Substitutions in an antibody Fv directed against an HNH nuclease domain-containing protein

The target was an HNH nuclease domain-containing protein, or possibly one domain of it: MPKTEEWLDCGPEFPGHQASSLGRIKNPKGKILTPRPHNGALRVDIGKRAVMVHDVILKTFSGNPPNLNYRVKHLNEDRTDNREENLMWAQRKASK

The starting Fv follows, with its residues marked HC (heavy chain) or LC (light chain), unlike the target's, and numbered sequentially along each chain: VH: EVQLVQSGAEVKKPGESLKISCKGSGYTSTDYFIAWVRQMPGKGLEWMGMIHLKYGATRYSPSFQGQVTISADKSITTAYLQWSSLKASDTAMYYCARFTLSVSNFEFYWGQGTLVTVSS VL: DIVMTQTPLSSPVTLGQPASISCRSSQSSNPAAAFRRLSWLQQRPGQPPRLLIYKASNRDSGVPDRFSGSGAGTDFTLKISRVEAEDVGVYYCMQLLGIQFTFGGGTKVEIK

Modelled complex:
């Protein structure tokens, strides 16, 4: 079956913005934001903040992580694939 | 039709190891999560953790982190729940459930349960 | 951690009368996500859980229309318009938000 793009309000952290299940972000005027590359992932500006697209999408669809020891994991390891179904919170692995 | 078939009931003694299974059928895709859920006698449902069958990504409930191991063999569409040393307090019904993170194509199926009894 | 608070603990009802079960999520950072990820389960005596409602208000296939779900903010309600004998069991709200599945404590529905 074809995948349907679903839009949710991003909530109070990103007022007036919506996020889509396919990894897009829409501002209060209805404009879909154009992301830019940053360290192998995608970033957008929301107000005065530069934020990672995967953070906006995952917070919007799954809520906030419990603490700062969590980061976004892309299940297929493509860090530009920000579909809801490809993102989950994962505990940061200690490097040393 | 999608089915989750769990391994049979177990009667064990404290200190023994155990690995129970949850096998999916009626689907060829492995692009889903399997959750493990404990239900102690007369009690409610408790999430233990989950694994993505295709990618192997796991997540444990804080209450169960370090207490059990969740694993999968995607070649036979099977997830596992494993204890290295059972306790009497592990006596419970254990369910697996299948789901995806996308609710647009929401699928949520339960296995029949595996009763684990741990007693001296 | 997210806590799902479910009331009442027990709901004895007269056959044919309505029942109403409430669930409150401690998650408040995005009410739209909370609503979208809220499900209701039914567990009849001796059986595994069964999905009744997903996305707070959508009945799963084969679920009778006497079951309905609703919600606002982080407060959700399951209603049974006319309780039948087969509705006896324990009902759980459930949510996948943040990093975990969270279940409510359950509400036992029984015929009085």
């Amino acid at each position: 079956m074809p995948k349907t793009e679903e839009w949710l309000d991003c909530g109070p952290e990103f007022p007036g913005h919506q996020a889509s299940s396919l990894g897009r972000i829409k501002n209060p005027k209805g404009k879909i934001l154009t992301p830019r590359p940053h360290n192998g992932a995608l970033r957008v500006d929301i107000g005065k903040r530069a934020v990672m697209v995967h953070d906006v999408i995952l917070k919007t669809f799954s809520g906030n992580p419990p603490n700062l020891n969590y980061r976004v994991k892309h299940l297929n390891e493509d860090r530009t694939d920000n579909r809801e179904e490809n993102l989950m919170w994962a505990q940061r692995k200690a490097s040393k | 039709e999608v089915q989750l078939v769990q391994s049979g009931a177990e009667v064990k003694k404290p200190g023994e190891s155990l690995k129970i299974s949850c096998k999916g059928s009626g689907y060829t895709s492995t692009d889903y999560f399997i959750a493990w859920v404990r239900q102690m006698p007369g009690k409610g449902l408790e999430w233990m953790g989950m694994i993505h069958l295709k990618y192997g990504a796991t997540r444990y409930s804080p209450s169960f982190q370090g207490q059990v191991t969740i694993s999968a063999d995607k070649s036979i569409t099977t997830a596992y729940l494993q204890w290295s040393s059972l306790k009497a307090s592990d006596t419970a019904m254990y369910y697996c459930a299948r789901f995806t993170l996308s609710v647009s194509n929401f699928e949520f199926y339960w296995g029949q349960g595996t009763l684990v009894t741990v007693s001296s | 951690d997210i806590v799902m608070t479910q009331t009442p603990l027990s709901s004895p009802v007269t056959l044919g009368q309505p029942a109403s079960i409430s669930c409150r999520s401690s998650q408040s950072s995005n009410p739209a996500a909370a609503f979208r990820r809220l499900s209701w389960l039914q567990q009849r005596p001796g059986q595994p859980p069964r999905l009744l409602i997903y996305k707070a208000s959508n009945r799963d296939s084969g679920v009778p229309d006497r079951f309905s779900g609703s919600g606002a903010g982080t407060d959700f309600t399951l209603k049974i318009s006319r309780v039948e004998a087969e509705d006896v069991g324990v009902y759980y709200c459930m949510q996948l938000l943040g990093i975990q599945f969270t279940f409510g404590g359950g509400t036992k529905v029984e015929i009085k």

All structures and outcomes described here were predicted by computation, and none was tested experimentally.

1. The first candidate carried HC Phe33Leu + LC Gln27Ser + LC Gly98Tyr. HC Phe33 had rested against the target's Leu75 and Met88, LC Gln27 had no stable contact, and LC Gly98 had grazed Ser62. The combination was predicted to weaken binding. LC Tyr98 formed a backbone hydrogen bond with Ser62 and covered Gly63 to Pro66 and Trp89, but HC Leu33 lost hold of the target. Losing the phenyl ring may have outweighed the new packing.

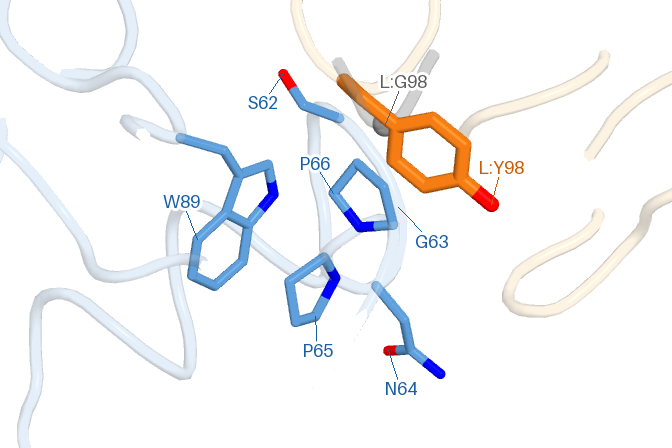
LC Gly98Tyr is shown beside Ser62 to Pro66 and Trp89, with the old side chain gray, the new one orange and target residues blue. Each close-up shows one of several predicted models, with close polar atoms joined by dashes; the discussion ignores those that don't recur across predictions.

2. In HC Tyr55Trp + LC Ala32Glu, the tyrosine had lain against Leu75 and Asn76, and the alanine had just reached Leu8. Predicted binding was essentially unchanged, so the starting Fv remained the parent sequence. HC Trp55 kept the same partners, suggesting that either aromatic ring fitted. LC Glu32 met Leu8 and hydrogen-bonded to the Asp9 backbone, though close to that residue's negative charge.

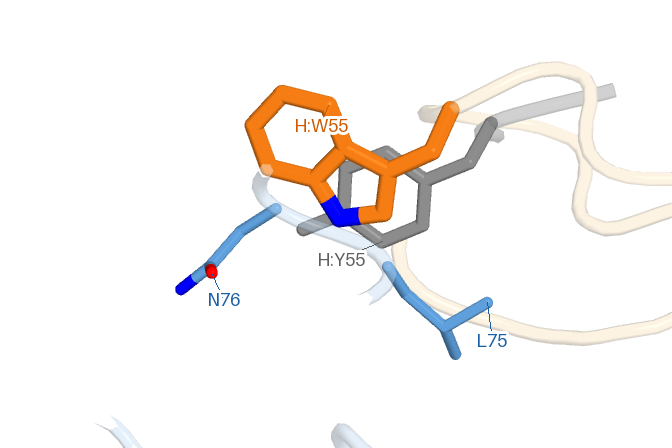
HC Tyr55Trp is shown with Leu75 and Asn76.

3. HC Phe33Val + LC Asn30Tyr + LC Lys55Tyr replaced, respectively, the ring on Leu75 and Met88, an amide bonded to the Asp9 and Thr60 backbones, and a salt bridge partner of Glu6. Binding was predicted to weaken. LC Tyr30 lay against Gly11, Lys59, Thr60 and Gly63, but the other new residues made no lasting contact, and LC Arg36 lost its bridge to Glu84. Any of these losses could have contributed.

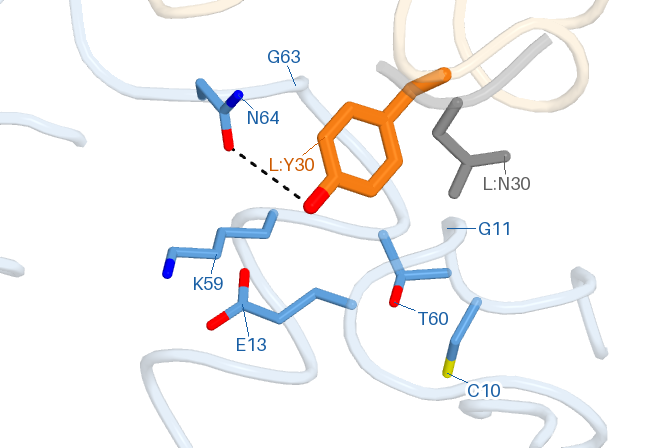
LC Asn30Tyr is shown near Gly11, Lys59, Thr60 and Gly63.

4. HC His52Arg + HC Ser102Lys altered a histidine in contact with Leu75 and a serine at the edge of Glu84 and Glu85. The pair was predicted to weaken binding greatly. The complex could not be modelled reliably, leaving no contacts to explain the result, although long cationic side chains may have been hard to accommodate.

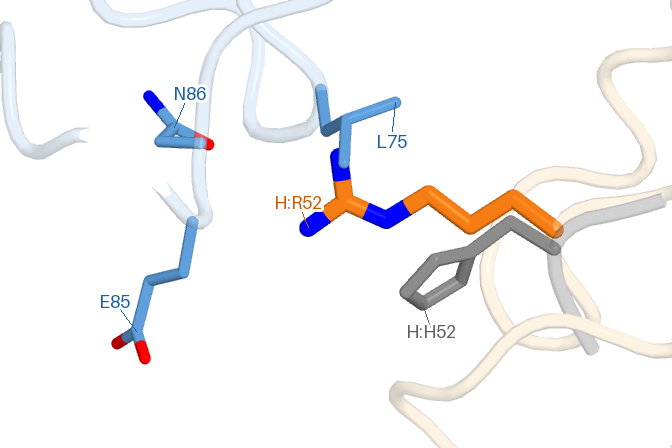
HC His52Arg is overlaid on the parent's pose beside Leu75, Glu85 and Asn86.

5. The next candidate was HC Tyr55Leu + LC Arg36His. The tyrosine had covered Leu75 and Asn76, while the arginine had lain along Glu6, Leu8 and Phe61 and formed salt bridges with Glu6 and Glu84. Weaker binding was predicted. HC Leu55 retained only Leu75 and LC His36 only Leu8, so the shorter side chains probably gave up useful reach.

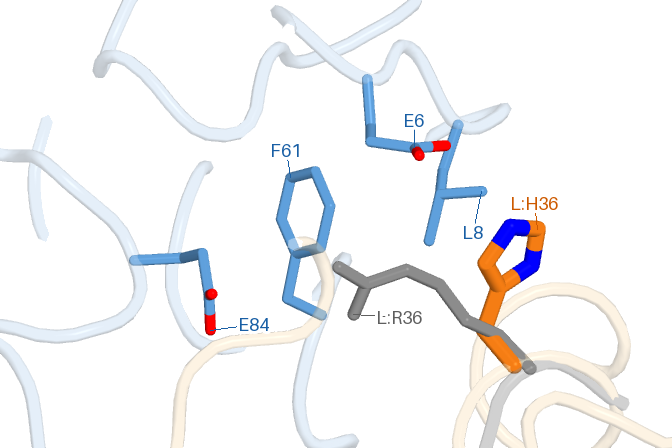
LC Arg36His is shown among Glu6, Leu8, Phe61 and Glu84.

6. In HC Ser104Asp + LC Asn30Asp + LC Leu97Val, the serine had brushed Thr4 and Glu6, the asparagine had bonded to the Asp9 and Thr60 backbones, and the leucine had skimmed Phe61 and Ser62. These substitutions were predicted to weaken binding. HC Asp104 hydrogen-bonded to Thr4, but the Fv shifted, separating LC Arg37 from Glu84 and LC Ile99 from Pro66 and Trp89. LC Asp30, unable to donate hydrogen bonds as the amide could and close to the like-charged Asp9, was a plausible cause.

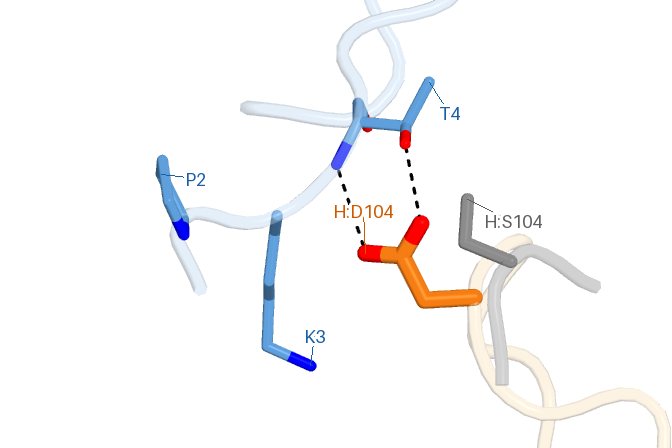
HC Ser104Asp is shown with Pro2, Lys3 and Thr4, with the parent overlaid on the new pose.

7. LC Arg36Lys + LC Arg37Val changed adjacent arginines that had both paired with Glu84, the first also engaging Glu6, Leu8 and Phe61. Predicted binding weakened. LC Lys36 touched only Leu8, and LC Val37 had no steady partner. The lost salt bridges probably mattered, and keeping a positive charge at LC position 36 had not preserved them.

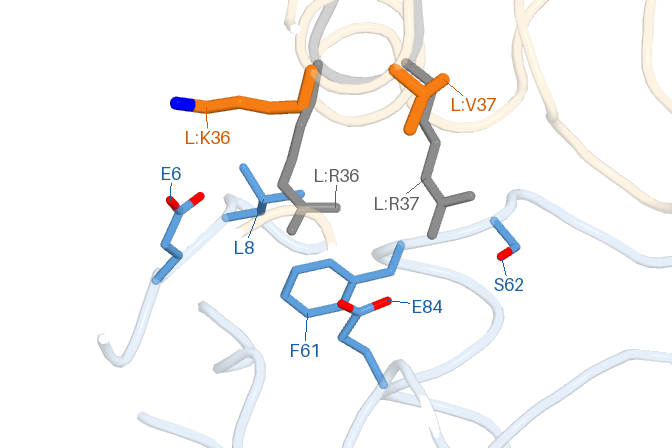
LC Arg36Lys + LC Arg37Val is shown with Glu6, Leu8, Phe61, Ser62 and Glu84.

8. HC Ser104Asn + LC Asn30Val exchanged the serine bordering Thr4 and Glu6 and the asparagine bonded to Asp9 and Thr60. This candidate was predicted to bind more weakly. HC Asn104 bonded to the Thr4 backbone, but LC Val30 disengaged and LC Arg36 lost Phe61 and Glu84. The original LC amide may have helped position its loop, CDR-L1.

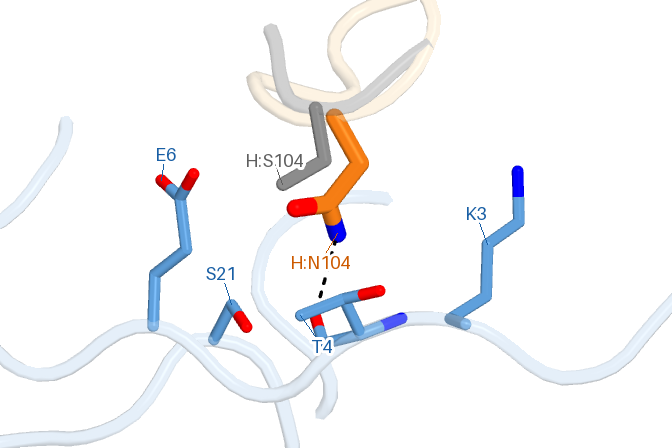
HC Ser104Asn is shown near Lys3, Thr4, Glu6 and Ser21.

9. In LC Ser29Ile + LC Gly98Ser + LC Ile99Asn, the serine had lightly touched Pro12, Gly63 and Asn64, the glycine had grazed Ser62, and the isoleucine had packed against Pro66, Tyr70 and Trp89. The set was predicted to strengthen binding and became the parent sequence. LC Ile29 met Gly63, LC Ser98 hydrogen-bonded to the Ser62 and Asn64 backbones, and LC Asn99 lay on Met88 while bonding to the Trp89 backbone. Small polar residues apparently suited this exposed main chain, although no substitution was isolated.

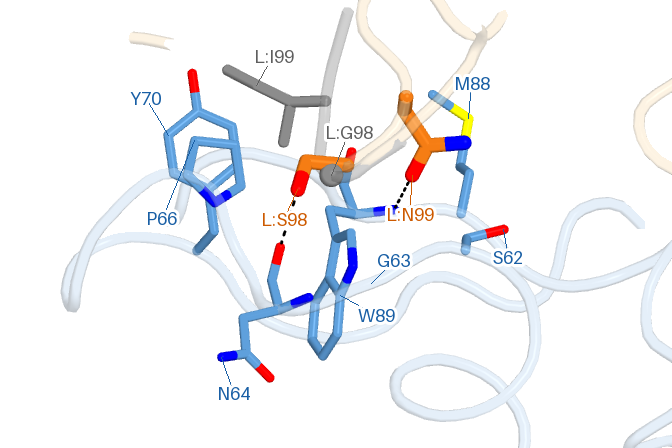
LC Gly98Ser + LC Ile99Asn is shown with Ser62, Asn64, Pro66, Tyr70, Met88 and Trp89.

10. HC Phe33Leu + HC Met50Val + LC Arg36Ile replaced the ring on Leu75 and Met88, a methionine just reaching Met88, and the arginine spanning Glu6, Leu8, Phe61 and Glu84. The prediction was weaker binding. HC Leu33 kept only Met88, HC Val50 stayed marginal, and LC Ile36 contacted Leu8 and Phe61 without the salt bridges. As in candidates 1 and 3, a smaller residue at HC position 33 failed to cover Leu75, a likely cost.

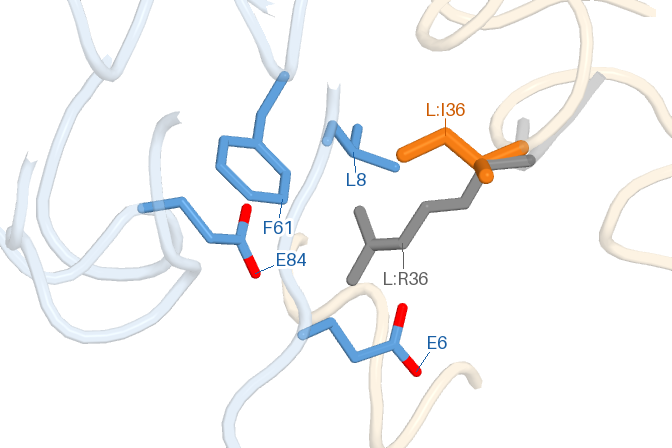
LC Arg36Ile is shown among Glu6, Leu8, Phe61 and Glu84.

11. LC Ala32Glu was made alone, at an alanine resting on Leu8. It was predicted to strengthen binding and was carried forward. LC Glu32 packed against both Leu8 and Asp9, despite the like charge. Elsewhere, HC Arg59 gained Met88 and a bond to the Trp89 backbone, and HC Val103 reached Phe61, while some CDR-L1 contacts lapsed. The benefit may therefore have been partly indirect. Candidate 2 had differed both in its parent and in carrying HC Tyr55Trp, either of which could explain its neutral result.

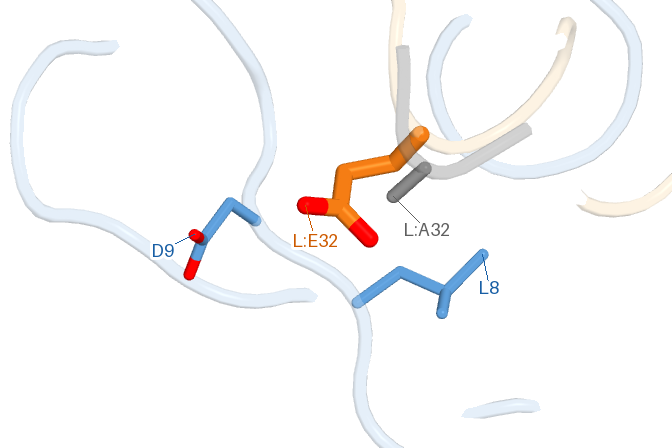
LC Ala32Glu is shown beside Leu8 and Asp9.

12. In HC Arg59Ile + LC Ile29Thr + LC Glu32Met, the arginine had engaged Tyr70, Met88 and the Trp89 backbone, the isoleucine had skimmed Asn64, and the glutamate had covered Leu8 and Asp9. Binding was predicted to weaken. HC Ile59 kept only Met88, LC Met32 kept only Leu8, and LC Thr29 grazed Gly63. Loss of the arginine's hydrogen bond, and of that between HC Val103 and Glu84, probably contributed.

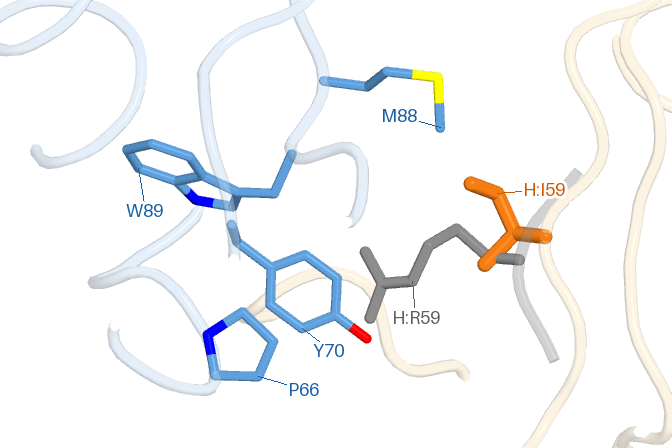
HC Arg59Ile is shown with Pro66, Tyr70, Met88 and Trp89.

13. HC Tyr55Val + HC Arg59Val + HC Val103Ser altered the tyrosine on Leu75 and Asn76, the arginine on Tyr70, Met88 and Trp89, and the valine on Phe61 and Glu84. It was predicted to weaken binding sharply. HC Val55 retained Leu75, whereas HC Val59 and HC Ser103 made only glancing contacts. Shrinking these side chains together probably loosened much of the heavy chain's interface.

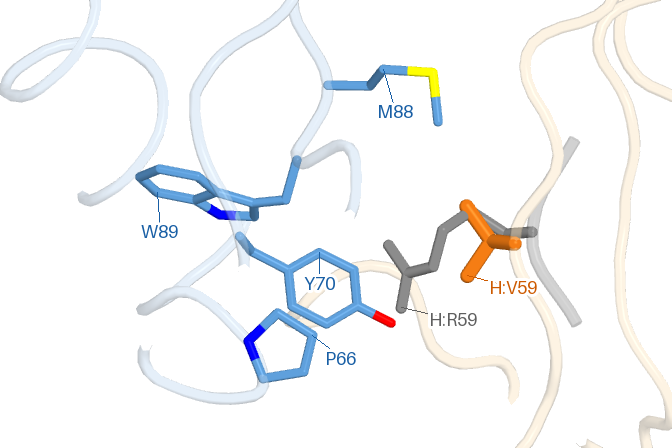
HC Arg59Val is shown with Pro66, Tyr70, Met88 and Trp89.

14. HC Leu101Phe enlarged a residue on the fringe of Glu84, Leu87 and Met88. This single substitution was predicted to weaken binding. The ring gained no firm contact, while HC Arg59 lost Met88 and its bond to Trp89, and HC Val103 lost its bond to Glu84. The added bulk seemed to have disturbed other interface residues.

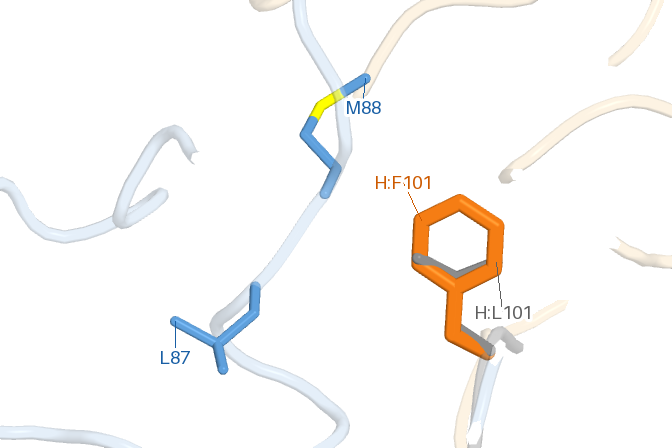
HC Leu101Phe is shown beside Leu87 and Met88.

15. In HC Ser102Ala + LC Arg36Ile, the serine had hydrogen-bonded to Glu84, and the arginine by now held only Glu6 and Leu8. Stronger binding was predicted, and both substitutions entered the parent sequence. HC Ala102 rested on Glu85 and LC Ile36 on Leu8 and Phe61, while HC Val103 gained Glu6 and LC Ala33 gained Phe61. Nonpolar packing plausibly repaid the lost polar bonds. Unlike in candidate 10, HC Phe33 was intact and the arginine had already lost Glu84, though the share due to each substitution remained unresolved.

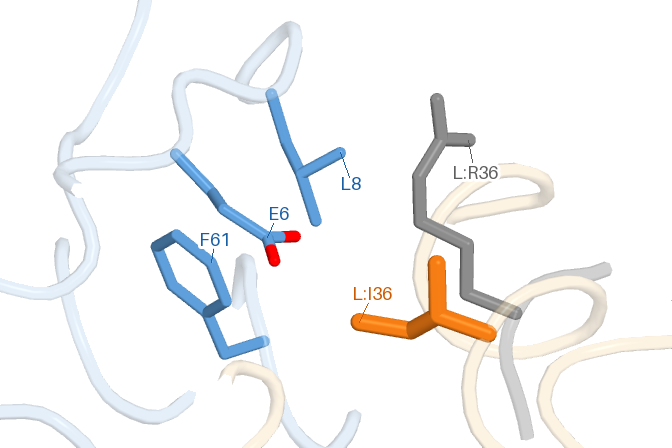
LC Arg36Ile is shown with Glu6, Leu8 and Phe61.

16. HC Ser104Tyr + LC Gln100Phe replaced a serine brushing Thr4 and Glu6 and a glutamine just reaching Pro66. The pair was predicted to weaken binding. HC Tyr104 lay against Lys3 and hydrogen-bonded to Glu85, and LC Phe100 covered Pro66. These added contacts did not explain the outcome.

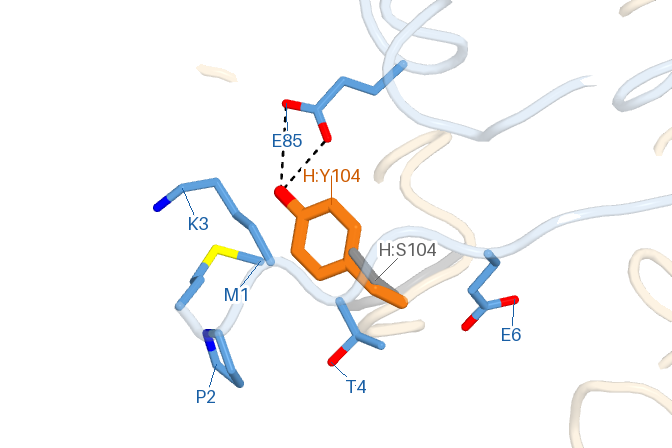
HC Ser104Tyr is shown near Met1 to Thr4, Glu6 and Glu85.

17. LC Ser98Ile changed a serine that had bonded to the Ser62 and Asn64 backbones and touched Pro66. Predicted binding weakened. LC Ile98 kept the main-chain bond to Ser62 and packed against Gly63 and Pro66, but the Asn64 bond disappeared and LC Ile36 lost Phe61. The hydroxyl thus appeared more valuable than extra nonpolar surface.

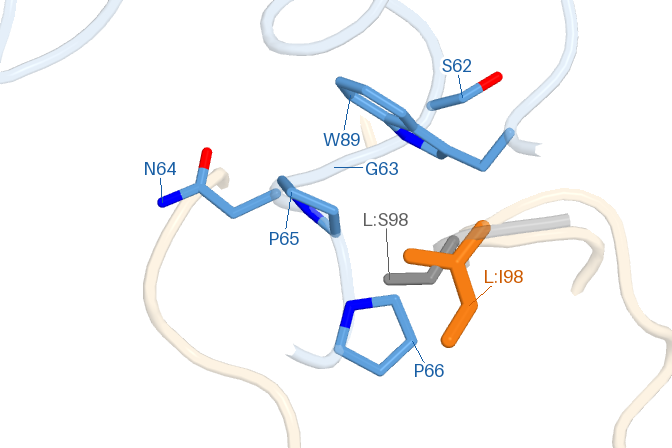
LC Ser98Ile is shown beside Ser62 to Pro66 and Trp89.

18. LC Asn30Leu + LC Arg37Ile + LC Asn99Met replaced polar residues with nonpolar ones. LC Asn30 had only grazed Lys59, LC Arg37 had bonded to Phe61, Ser62 and Glu84, and LC Asn99 had engaged Met88 and the Trp89 backbone. Binding was predicted to weaken greatly. LC Leu30 remained peripheral, LC Ile37 lost contact, and LC Met99 touched Met88 and Trp89 without a hydrogen bond. HC Arg59 also lost its bond to Trp89. Removal of the polar anchors at LC positions 37 and 99 was the likeliest cause.

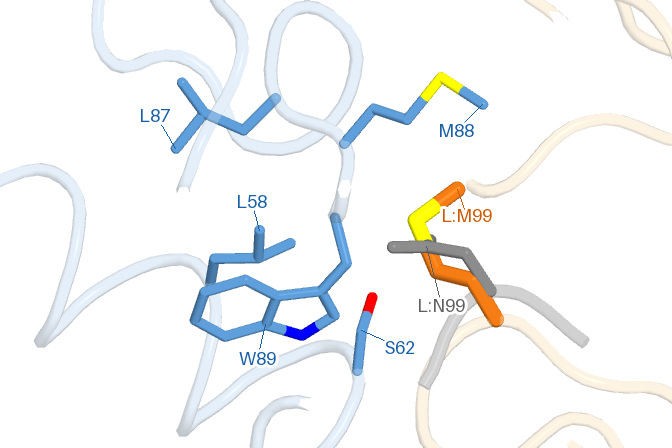
LC Asn99Met is shown with Leu58, Ser62, Leu87, Met88 and Trp89.

The best design overall was candidate 15, which was predicted to bind far more strongly than the starting Fv and had a confidently modelled interface. It carried HC Ser102Ala + LC Ser29Ile + LC Ala32Glu + LC Arg36Ile + LC Gly98Ser + LC Ile99Asn.

Its sequence was: VH: EVQLVQSGAEVKKPGESLKISCKGSGYTSTDYFIAWVRQMPGKGLEWMGMIHLKYGATRYSPSFQGQVTISADKSITTAYLQWSSLKASDTAMYYCARFTLAVSNFEFYWGQGTLVTVSS VL: DIVMTQTPLSSPVTLGQPASISCRSSQSINPEAAFIRLSWLQQRPGQPPRLLIYKASNRDSGVPDRFSGSGAGTDFTLKISRVEAEDVGVYYCMQLLSNQFTFGGGTKVEIK

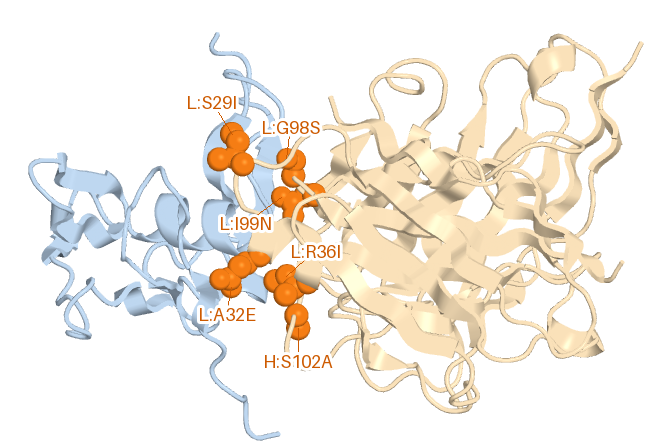
The whole final complex is shown with the target pale blue, the Fv pale orange and side chains that differ from the start as orange spheres.

Taken together, the predictions favored nonpolar packing combined with hydrogen bonds to the target's backbone. Around Leu75 and Met88, they favored aromatic residues at HC positions 33 and 55. Around Leu8 and Phe61, they favored the aliphatic HC Val103, LC Ala33 and LC Ile36, with LC Glu32 extending to Asp9, while the small HC Ala102 suited Glu85. The backbone was best served by LC Ser98 at Ser62 and Asn64, and by LC Asn99 and HC Arg59 at Trp89. Positive charges at LC Arg37 and LC Lys55 matched Glu84 and Glu6.

The predictions disfavored phenylalanine at HC position 101 and isoleucine at LC position 98, each examined alone. Less certainly, because the substitutions came in combination, they disfavored shrinking HC positions 33, 55 and 59, enlarging HC Ser104, placing long cations at HC positions 52 and 102, and replacing LC Asn30 or LC Arg37. Added bulk was seldom predicted to help, even where it created new contacts.